Student: The target is a DUF1036 domain-containing protein from Alphaproteobacteria.

Target sequence: MLAVSRGLRRKTARHIFGACLGAAFAALLATGEARAEFTVCNQTLDVVNLAVGQKVDNADQTDGWWTIGANQCVNVIKEELANRYIYIYATDVFGHAILTGATDMCIERRRFSIRGIDECWERGHIAAKFLEVDTLEQVRWTFFLTGNAP

Starting minibinder sequence: QYYFQMPLEAFERLLEAKEENGGQLSDDDFDRVMEDYLDEKGDDELRKHYEDNREKIAFFRQRFLNADFDLQ

The two are predicted to dock like this:
Amino acid sequence: MLAVSRGLRRKTARHIFGACLGAAFAALLATGEARAEFTVCNQTLDVVNLAVGQKVDNADQTDGWWTIGANQCVNVIKEELANRYIYIYATDVFGHAILTGATDMCIERRRFSIRGIDECWERGHIAAKFLEVDTLEQVRWTFFLTGNAP
Amino acid sequence: QYYFQMPLEAFERLLEAKEENGGQLSDDDFDRVMEDYLDEKGDDELRKHYEDNREKIAFFRQRFLNADFDLQ
């Protein structure tokens, strides 16, 4: 009885079955954890570094870096999506771009948060070509790096 | 590299279906989950997105069915 009652009070934790974060989205309706509104999943065999661009408080902002292992997902934006268009830039471990983008935005080599996307070089930043992600007006969106499987 | 994208809820349904079948999901069951989702939402733009990206969906499906995702 005591083990059962303690287990029942830990029911939300027991329902997770030790997968604190790993499978929380999959089989379980949210167990009270924060919603993941923009998620990026790495379906490649290599580690990926990710930067994101979005409007924040009426200005463009870029943030980096998230490191995403093979077959892992990370929650990049945890708020309900207010922007139809989100921008992403991804590199391999050597810093080479692995997505083809067309929108110039600013990054840094190390962790960064940069307001504005104009004149990146003149402001001491690096210009990078971000891919425009169209969320189709959805408030929760997932992007998959699938790689080429010839 | 190539990519694909979908509503997070659609991905969650695929993960749930795969987990309910012991980590496996047939191609037919994958398609059924996706079609049921699209029919439920009734969103023409989202259905067009799915239909316009058949090749990308095939790459996603292969990798999704042949690997376990590790969510953070």
């Amino acid at each position: 009885m005591l083990a059962v009652s303690r287990g029942l009070r830990r029911k939300t934790a027991r329902h997770i079955f030790g997968a604190c974060l790993g499978a929380a989205f999959a089989a379980l309706l949210a167990t009270g954890e924060a919603r993941a509104e923009f998620t990026v999943c790495n379906q490649t065999l290599d580690v990926v570094n990710l930067a994101v661009g979005q409007k924040v408080d009426n200005a463009d902002q870029t943030d980096g870096w998230w490191t995403i292992g093979a077959n892992q997902c990370v929650n990049v934006i945890k708020e309900e999506l207010a922007n139809r268009y989100i921008y992403i830039y991804a590199t391999d471990v050597f810093g080479h771009a692995i997505l083809t983008g067309a929108t110039d935005m600013c990054i840094e080599r190390r962790r960064f948060s940069i307001r504005g996307i104009d004149e990146c070089w003149e402001r001491g930043h690096i210009a990078a070509k971000f891919l425009e992600v169209d969320t189709l007006e959805q408030v929760r969106w997932t992007f998959f790096l699938t790689g080429n499987a010839p | 590299q190539y990519y694909f994208q979908m509503p997070l809820e659609a991905f969650e349904r695929l993960l749930e279906a795969k987990e309910e079948n012991g980590g496996q999901l047939s191609d037919d069951d994958f398609d059924r989950v996706m079609e049921d989702y699209l029919d439920e939402k009734g969103d023409d733009e989202l259905r067009k997105h799915y239909e316009d990206n058949r090749e990308k969906i095939a790459f996603f499906r292969q990798r999704f069915l042949n690997a376990d995702f590790d969510l953070q």

Tutor: All the structures and outcomes we discuss are computed, and none is measured.

Student: Can I order Phe4Tyr without worrying about losing binding?

Tutor: Yes, binding is predicted to hold steady. Binder position 4 lies in a strand that pairs with the target's Phe144 through backbone hydrogen bonds. Tyrosine preserves that pairing and adds packing against Phe144, with no apparent benefit. The starting design remains our reference, the best so far.

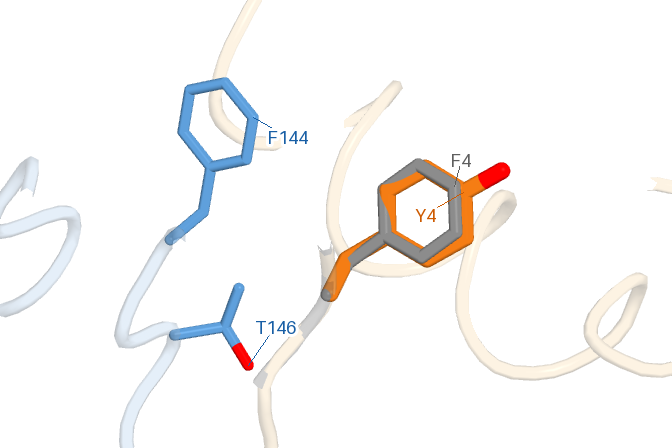
Phe4Tyr beside target Phe144 and Thr146, with the old side chain gray, the new one orange and target residues blue. The close-ups each come from a single predicted structure, whose polar contacts are dashed; the text counts only contacts that most of the models share.

Student: Would you keep the Gln5Tyr+Leu8Lys mutant or drop it?

Tutor: Keep it; predicted binding improves, and it becomes the reference. In the binder's strand, Tyr5 gives up glutamine's hydrogen bond to target Trp141 but still packs on Trp141 and Phe143, and now reaches Val133 and the Asp134 backbone. In the first helix, Lys8 retains the backbone bond to target Arg140. Despite that positive neighbor, it adds a salt bridge to Glu37 and a hydrogen bond to Thr39. Either swap could account for the gain.

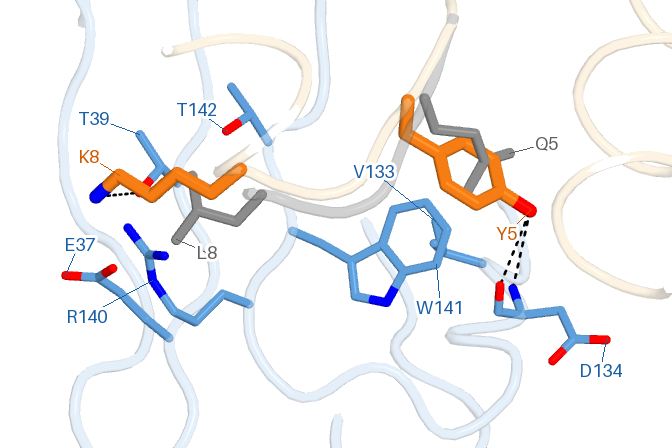
Gln5Tyr+Leu8Lys with target Glu37, Thr39, Val133, Asp134, Arg140 and Trp141.

Student: Does Met6Gln+Phe64Gln compromise recognition of the target?

Tutor: Yes, predicted recognition is severely compromised. Gln6, like methionine, pairs with target Thr142 and lies against Phe144. Gln64, in the third helix, also meets Phe144, while binder Phe60 loses its hold on that ring and on target Gln43. Polar amides may suit this hydrophobic spot poorly, though I can't separate the two swaps.

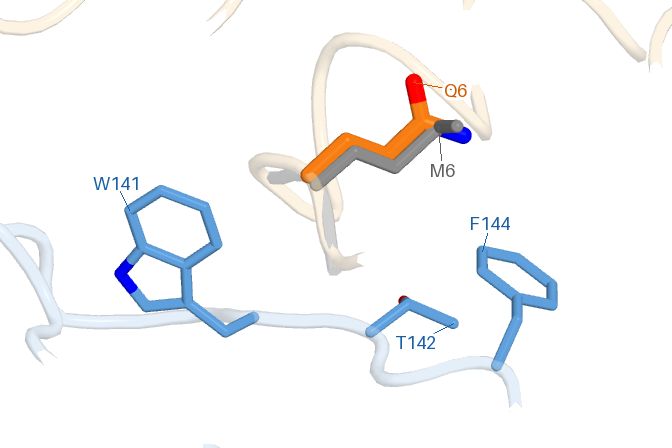
Met6Gln with target Trp141, Thr142 and Phe144.

Student: Is the Phe4Ile mutant worth pursuing for binding?

Tutor: No, it is predicted to bind worse. Isoleucine keeps the backbone pairing and packs on target Phe144, but contacts slip elsewhere, including binder Phe60's hydrogen bond to target Gln43. Since tyrosine is tolerated here, an aromatic ring may support the binder's shape better than a branched chain.

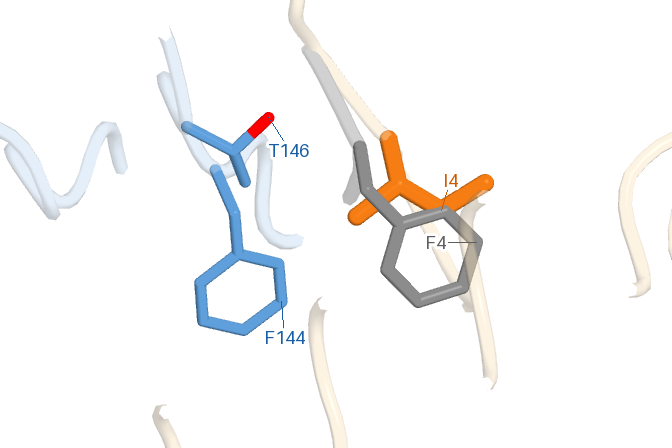
Phe4Ile beside target Phe144 and Thr146.

Student: I need a binder at least as good as the reference. Does Met6Thr clear that bar?

Tutor: No, it falls far short in the predictions. Threonine still pairs with the backbone of target Thr142 but no longer packs on Phe144. Threonine is short and the earlier glutamine is polar, so I infer that this position needs both methionine's reach and its hydrophobicity.

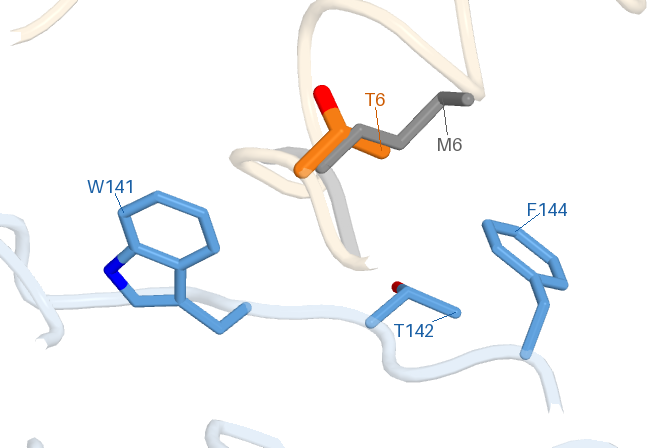
Met6Thr with target Trp141, Thr142 and Phe144.

Student: What's Tyr3His+Phe60Tyr likely to do to binding?

Tutor: Likely diminish it sharply, according to the predictions. His3 keeps the strand's packing on target Leu99, Leu131 and Phe143 but loses a hydrogen bond to Thr146. In the third helix, Tyr60 leaves target Gln43 and Phe144 for Thr146 and the backbone of Gly147 and Ala149. The hydroxyl may pull that ring out of place, or histidine may be too polar for its hydrophobic neighbors.

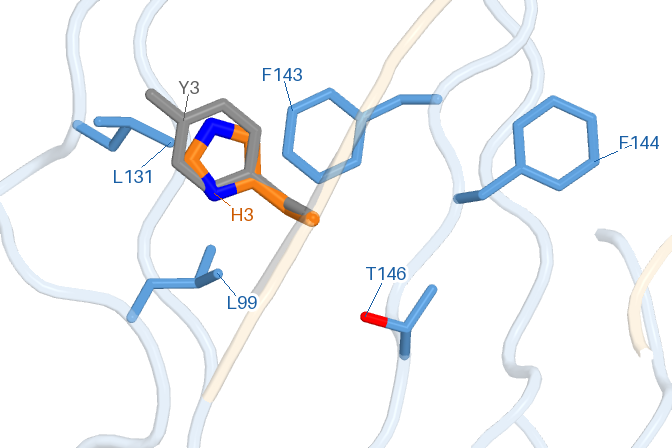
Tyr3His with target Leu99, Leu131, Phe143 and Thr146.

Student: Can I order Phe60Ile without putting binding at risk?

Tutor: No, predicted binding drops steeply. Like tyrosine, isoleucine loses the packing on target Gln43 and Phe144 and the hydrogen bond to Gln43, and settles against Thr146. This swap comes alone, which suggests that phenylalanine's particular shape matters and hydrophobicity isn't enough.

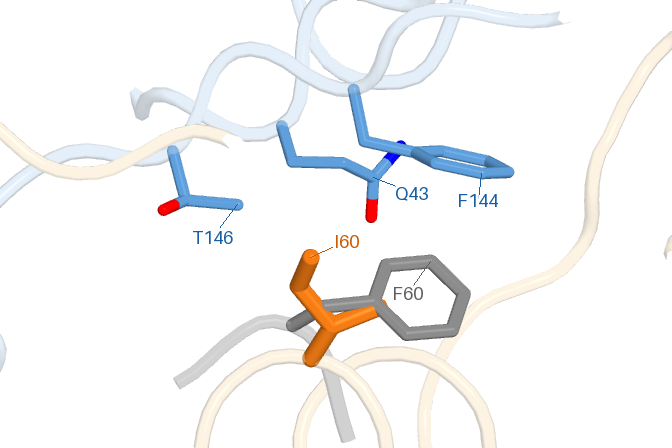
Phe60Ile with target Gln43, Phe144 and Thr146.

Student: Would you keep Tyr3Phe+Arg63Ala or drop it?

Tutor: Drop it; predicted binding suffers. Phe3 reproduces tyrosine's contacts with target Leu99, Leu131, Phe143 and Thr146. Ala63, in the third helix, still touches target Gln43 but loses arginine's packing and hydrogen bond at Thr146. That makes the missing arginine my main suspect, although neither swap appears alone.

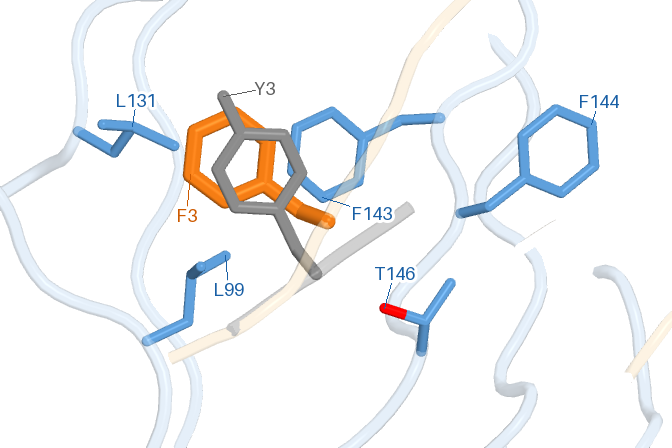
Tyr3Phe with target Leu99, Leu131, Phe143 and Thr146.

Student: Does Tyr2Phe+Arg63Gln compromise recognition?

Tutor: Yes, the modelled recognition is weaker. At the start of the binder's strand, Phe2 keeps its backbone pairing with target Thr146 and its packing on Asn148, but loses touch with Gly147 and Ala149. Gln63 only grazes the target and lacks arginine's bond to the Thr146 backbone. Again arginine's reach seems useful, though Phe2 may share the blame.

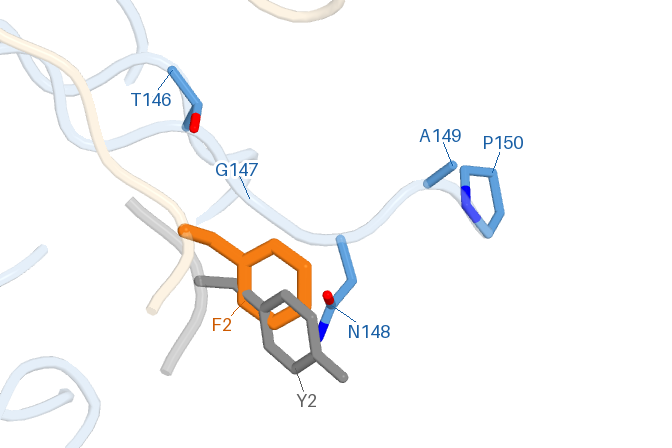
Tyr2Phe with target Thr146, Gly147, Asn148 and Ala149.

Student: Is Tyr5Ser worth pursuing for binding?

Tutor: Yes, it is predicted to bind better and becomes the reference, with Lys8 carried along. Serine gives up target Val133 and Asp134, still packs on Trp141 and Phe143, and restores the hydrogen bond to Trp141 that the original glutamine makes. Binder Leu46 gains contact with target Leu136 and Gln138. Perhaps the small side chain lets the third helix settle closer while supplying that bond.

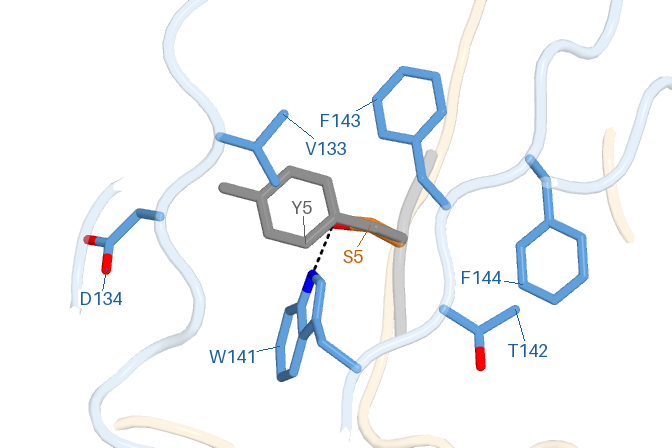
Tyr5Ser with target Val133, Asp134, Trp141 and Phe143.

Student: I need something no worse than this reference. Does Gln72Asn clear the bar?

Tutor: Yes, it roughly matches it in predicted binding. The binder's last residue only brushes the target around Cys73 with either amide, so shortening it probably has little to disturb. The reference keeps glutamine.

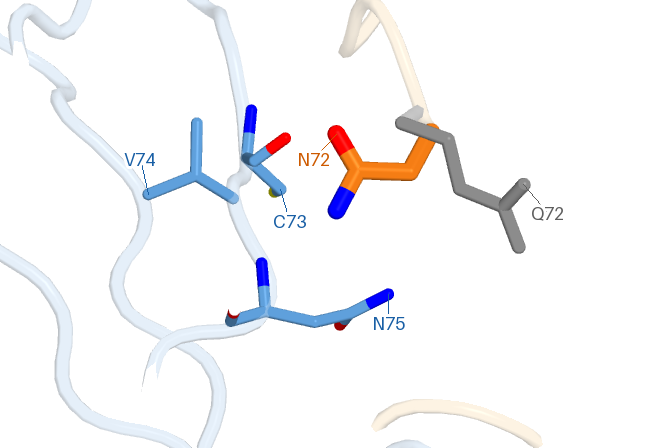
Gln72Asn near target Cys73, Val74 and Asn75.

Student: What's Asp70Ser likely to do to binding?

Tutor: Likely nothing, by the predictions, so the reference stands. This residue in the binder's tail forms backbone hydrogen bonds with target Asn71 and Cys73. Serine keeps them and loses aspartate's packing on target Gln72, suggesting that the backbone matters more here than the charge.

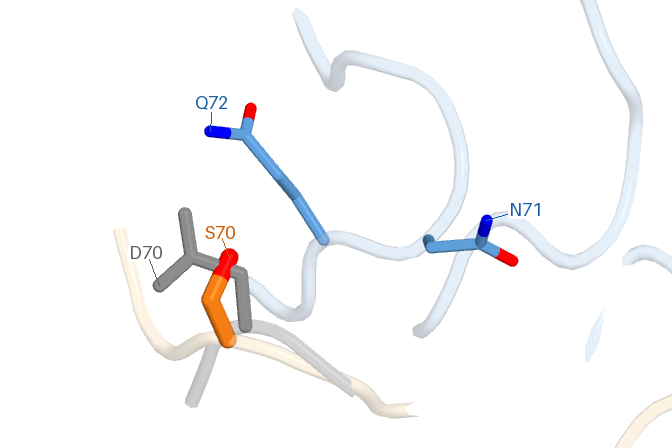
Asp70Ser beside target Asn71 and Gln72.

Student: Can I order Phe59Met+Asp68Glu without losing binding?

Tutor: Yes, predicted binding stays about level. In the third helix, Met59 trades phenylalanine's packing on target Ala149 and Pro150 for contact with Thr146, which may compensate. Loop position 68 hardly reaches target Asn71 with either acid. Neither swap is carried forward.

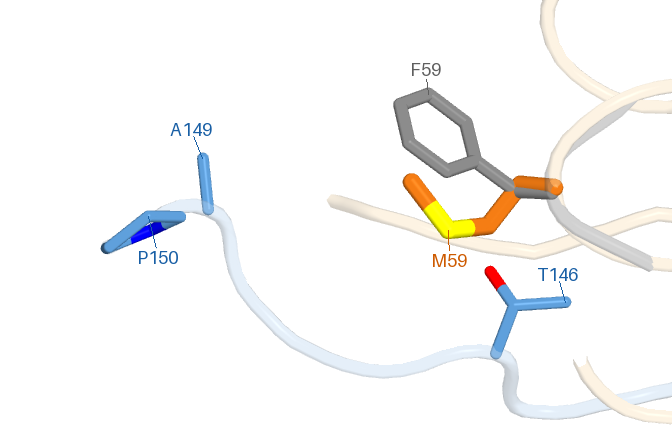
Phe59Met with target Thr146, Ala149 and Pro150.

Student: Would you keep or drop Glu12Gln+His49Phe?

Tutor: Drop it; binding is expected to suffer. In the first helix, neutral Gln12 loses glutamate's salt bridge to target Arg140 and has no steady contact left. In the third helix, Phe49 keeps histidine's packing on target Leu136 and adds Trp141. The lost charge pair is a plausible cause, but the bulkier ring could also contribute.

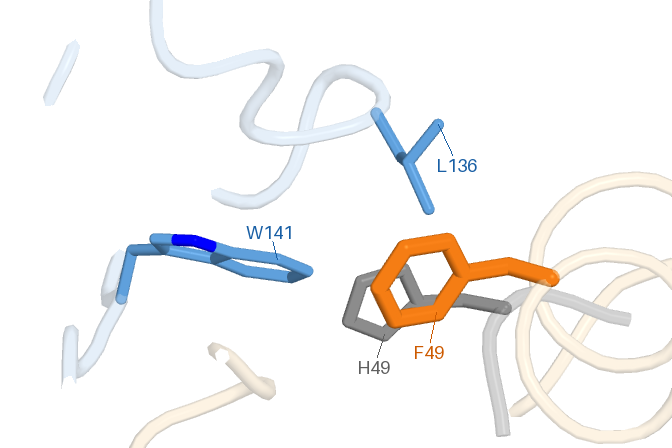
His49Phe with target Leu136 and Trp141.

Student: Does Phe69Leu compromise recognition of the target?

Tutor: No, predicted recognition is essentially unaffected. In the binder's tail, leucine still packs on target Cys41, Asn71 and Cys73, while losing the ring's contacts with Gln43 and Phe144. A smaller hydrophobic side chain seems sufficient, but the reference retains phenylalanine.

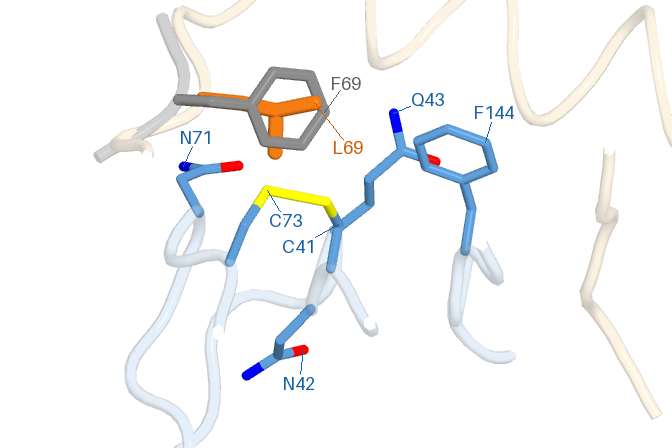
Phe69Leu with target Cys41, Gln43, Asn71, Cys73 and Phe144.

Student: Is Gln1Ile worth pursuing?

Tutor: Not for binding, which is predicted to be about unchanged. The binder's first residue stays against target Leu99 and exchanges a hydrogen bond to the Thr100 backbone for packing on Ile98 and Gly147. The gain and loss may cancel, and the reference stays as it is.

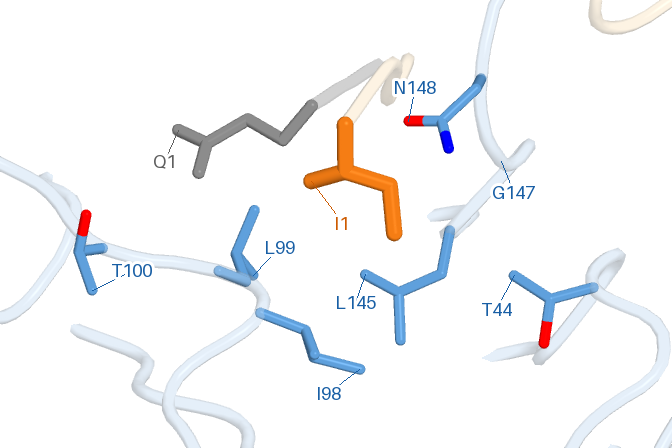
Gln1Ile with target Ile98, Leu99, Thr100 and Gly147.

Student: Which design comes out best overall?

Tutor: The one carrying Gln5Ser+Leu8Lys relative to the start. Its predicted binding is far better than the starting design's, and its interface is modelled with confidence.

Final sequence: QYYFSMPKEAFERLLEAKEENGGQLSDDDFDRVMEDYLDEKGDDELRKHYEDNREKIAFFRQRFLNADFDLQ

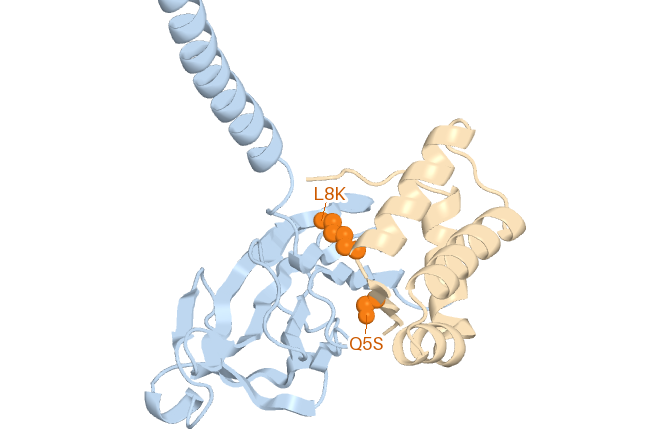
The final complex, with the target pale blue, the binder pale orange and the side chains that differ from the start as orange spheres.

Student: So what does this target want from a binder?

Tutor: The predictions favor a binder strand paired with the target's stretch from Arg140 to Thr146, with hydrophobic side chains gathered around target Phe144. The clearest needs are binder Met6, long and nonpolar, and Phe60, whose ring lies against target Gln43 and Phe144. Binder position 4 does best with an aromatic ring, and position 5 prefers a small serine to tyrosine beside target Trp141.

Evidence from paired swaps is less certain. It supports an aromatic residue at binder position 3 against target Leu99, Leu131 and Phe143, Arg63 reaching the target's Thr146 backbone, and Glu12 opposite target Arg140. Binder Lys8 belongs to the best design, where it hydrogen bonds to target Thr39 and Asn75, but its own contribution is never isolated. Binder positions 1, 59, 68, 69, 70 and 72 tolerate the swaps tried.

The predictions argue against short or polar replacements for Met6 and against isoleucine at 4 or 60. More tentatively, they also disfavor tyrosine at 60, shortening Arg63 and neutralizing Glu12.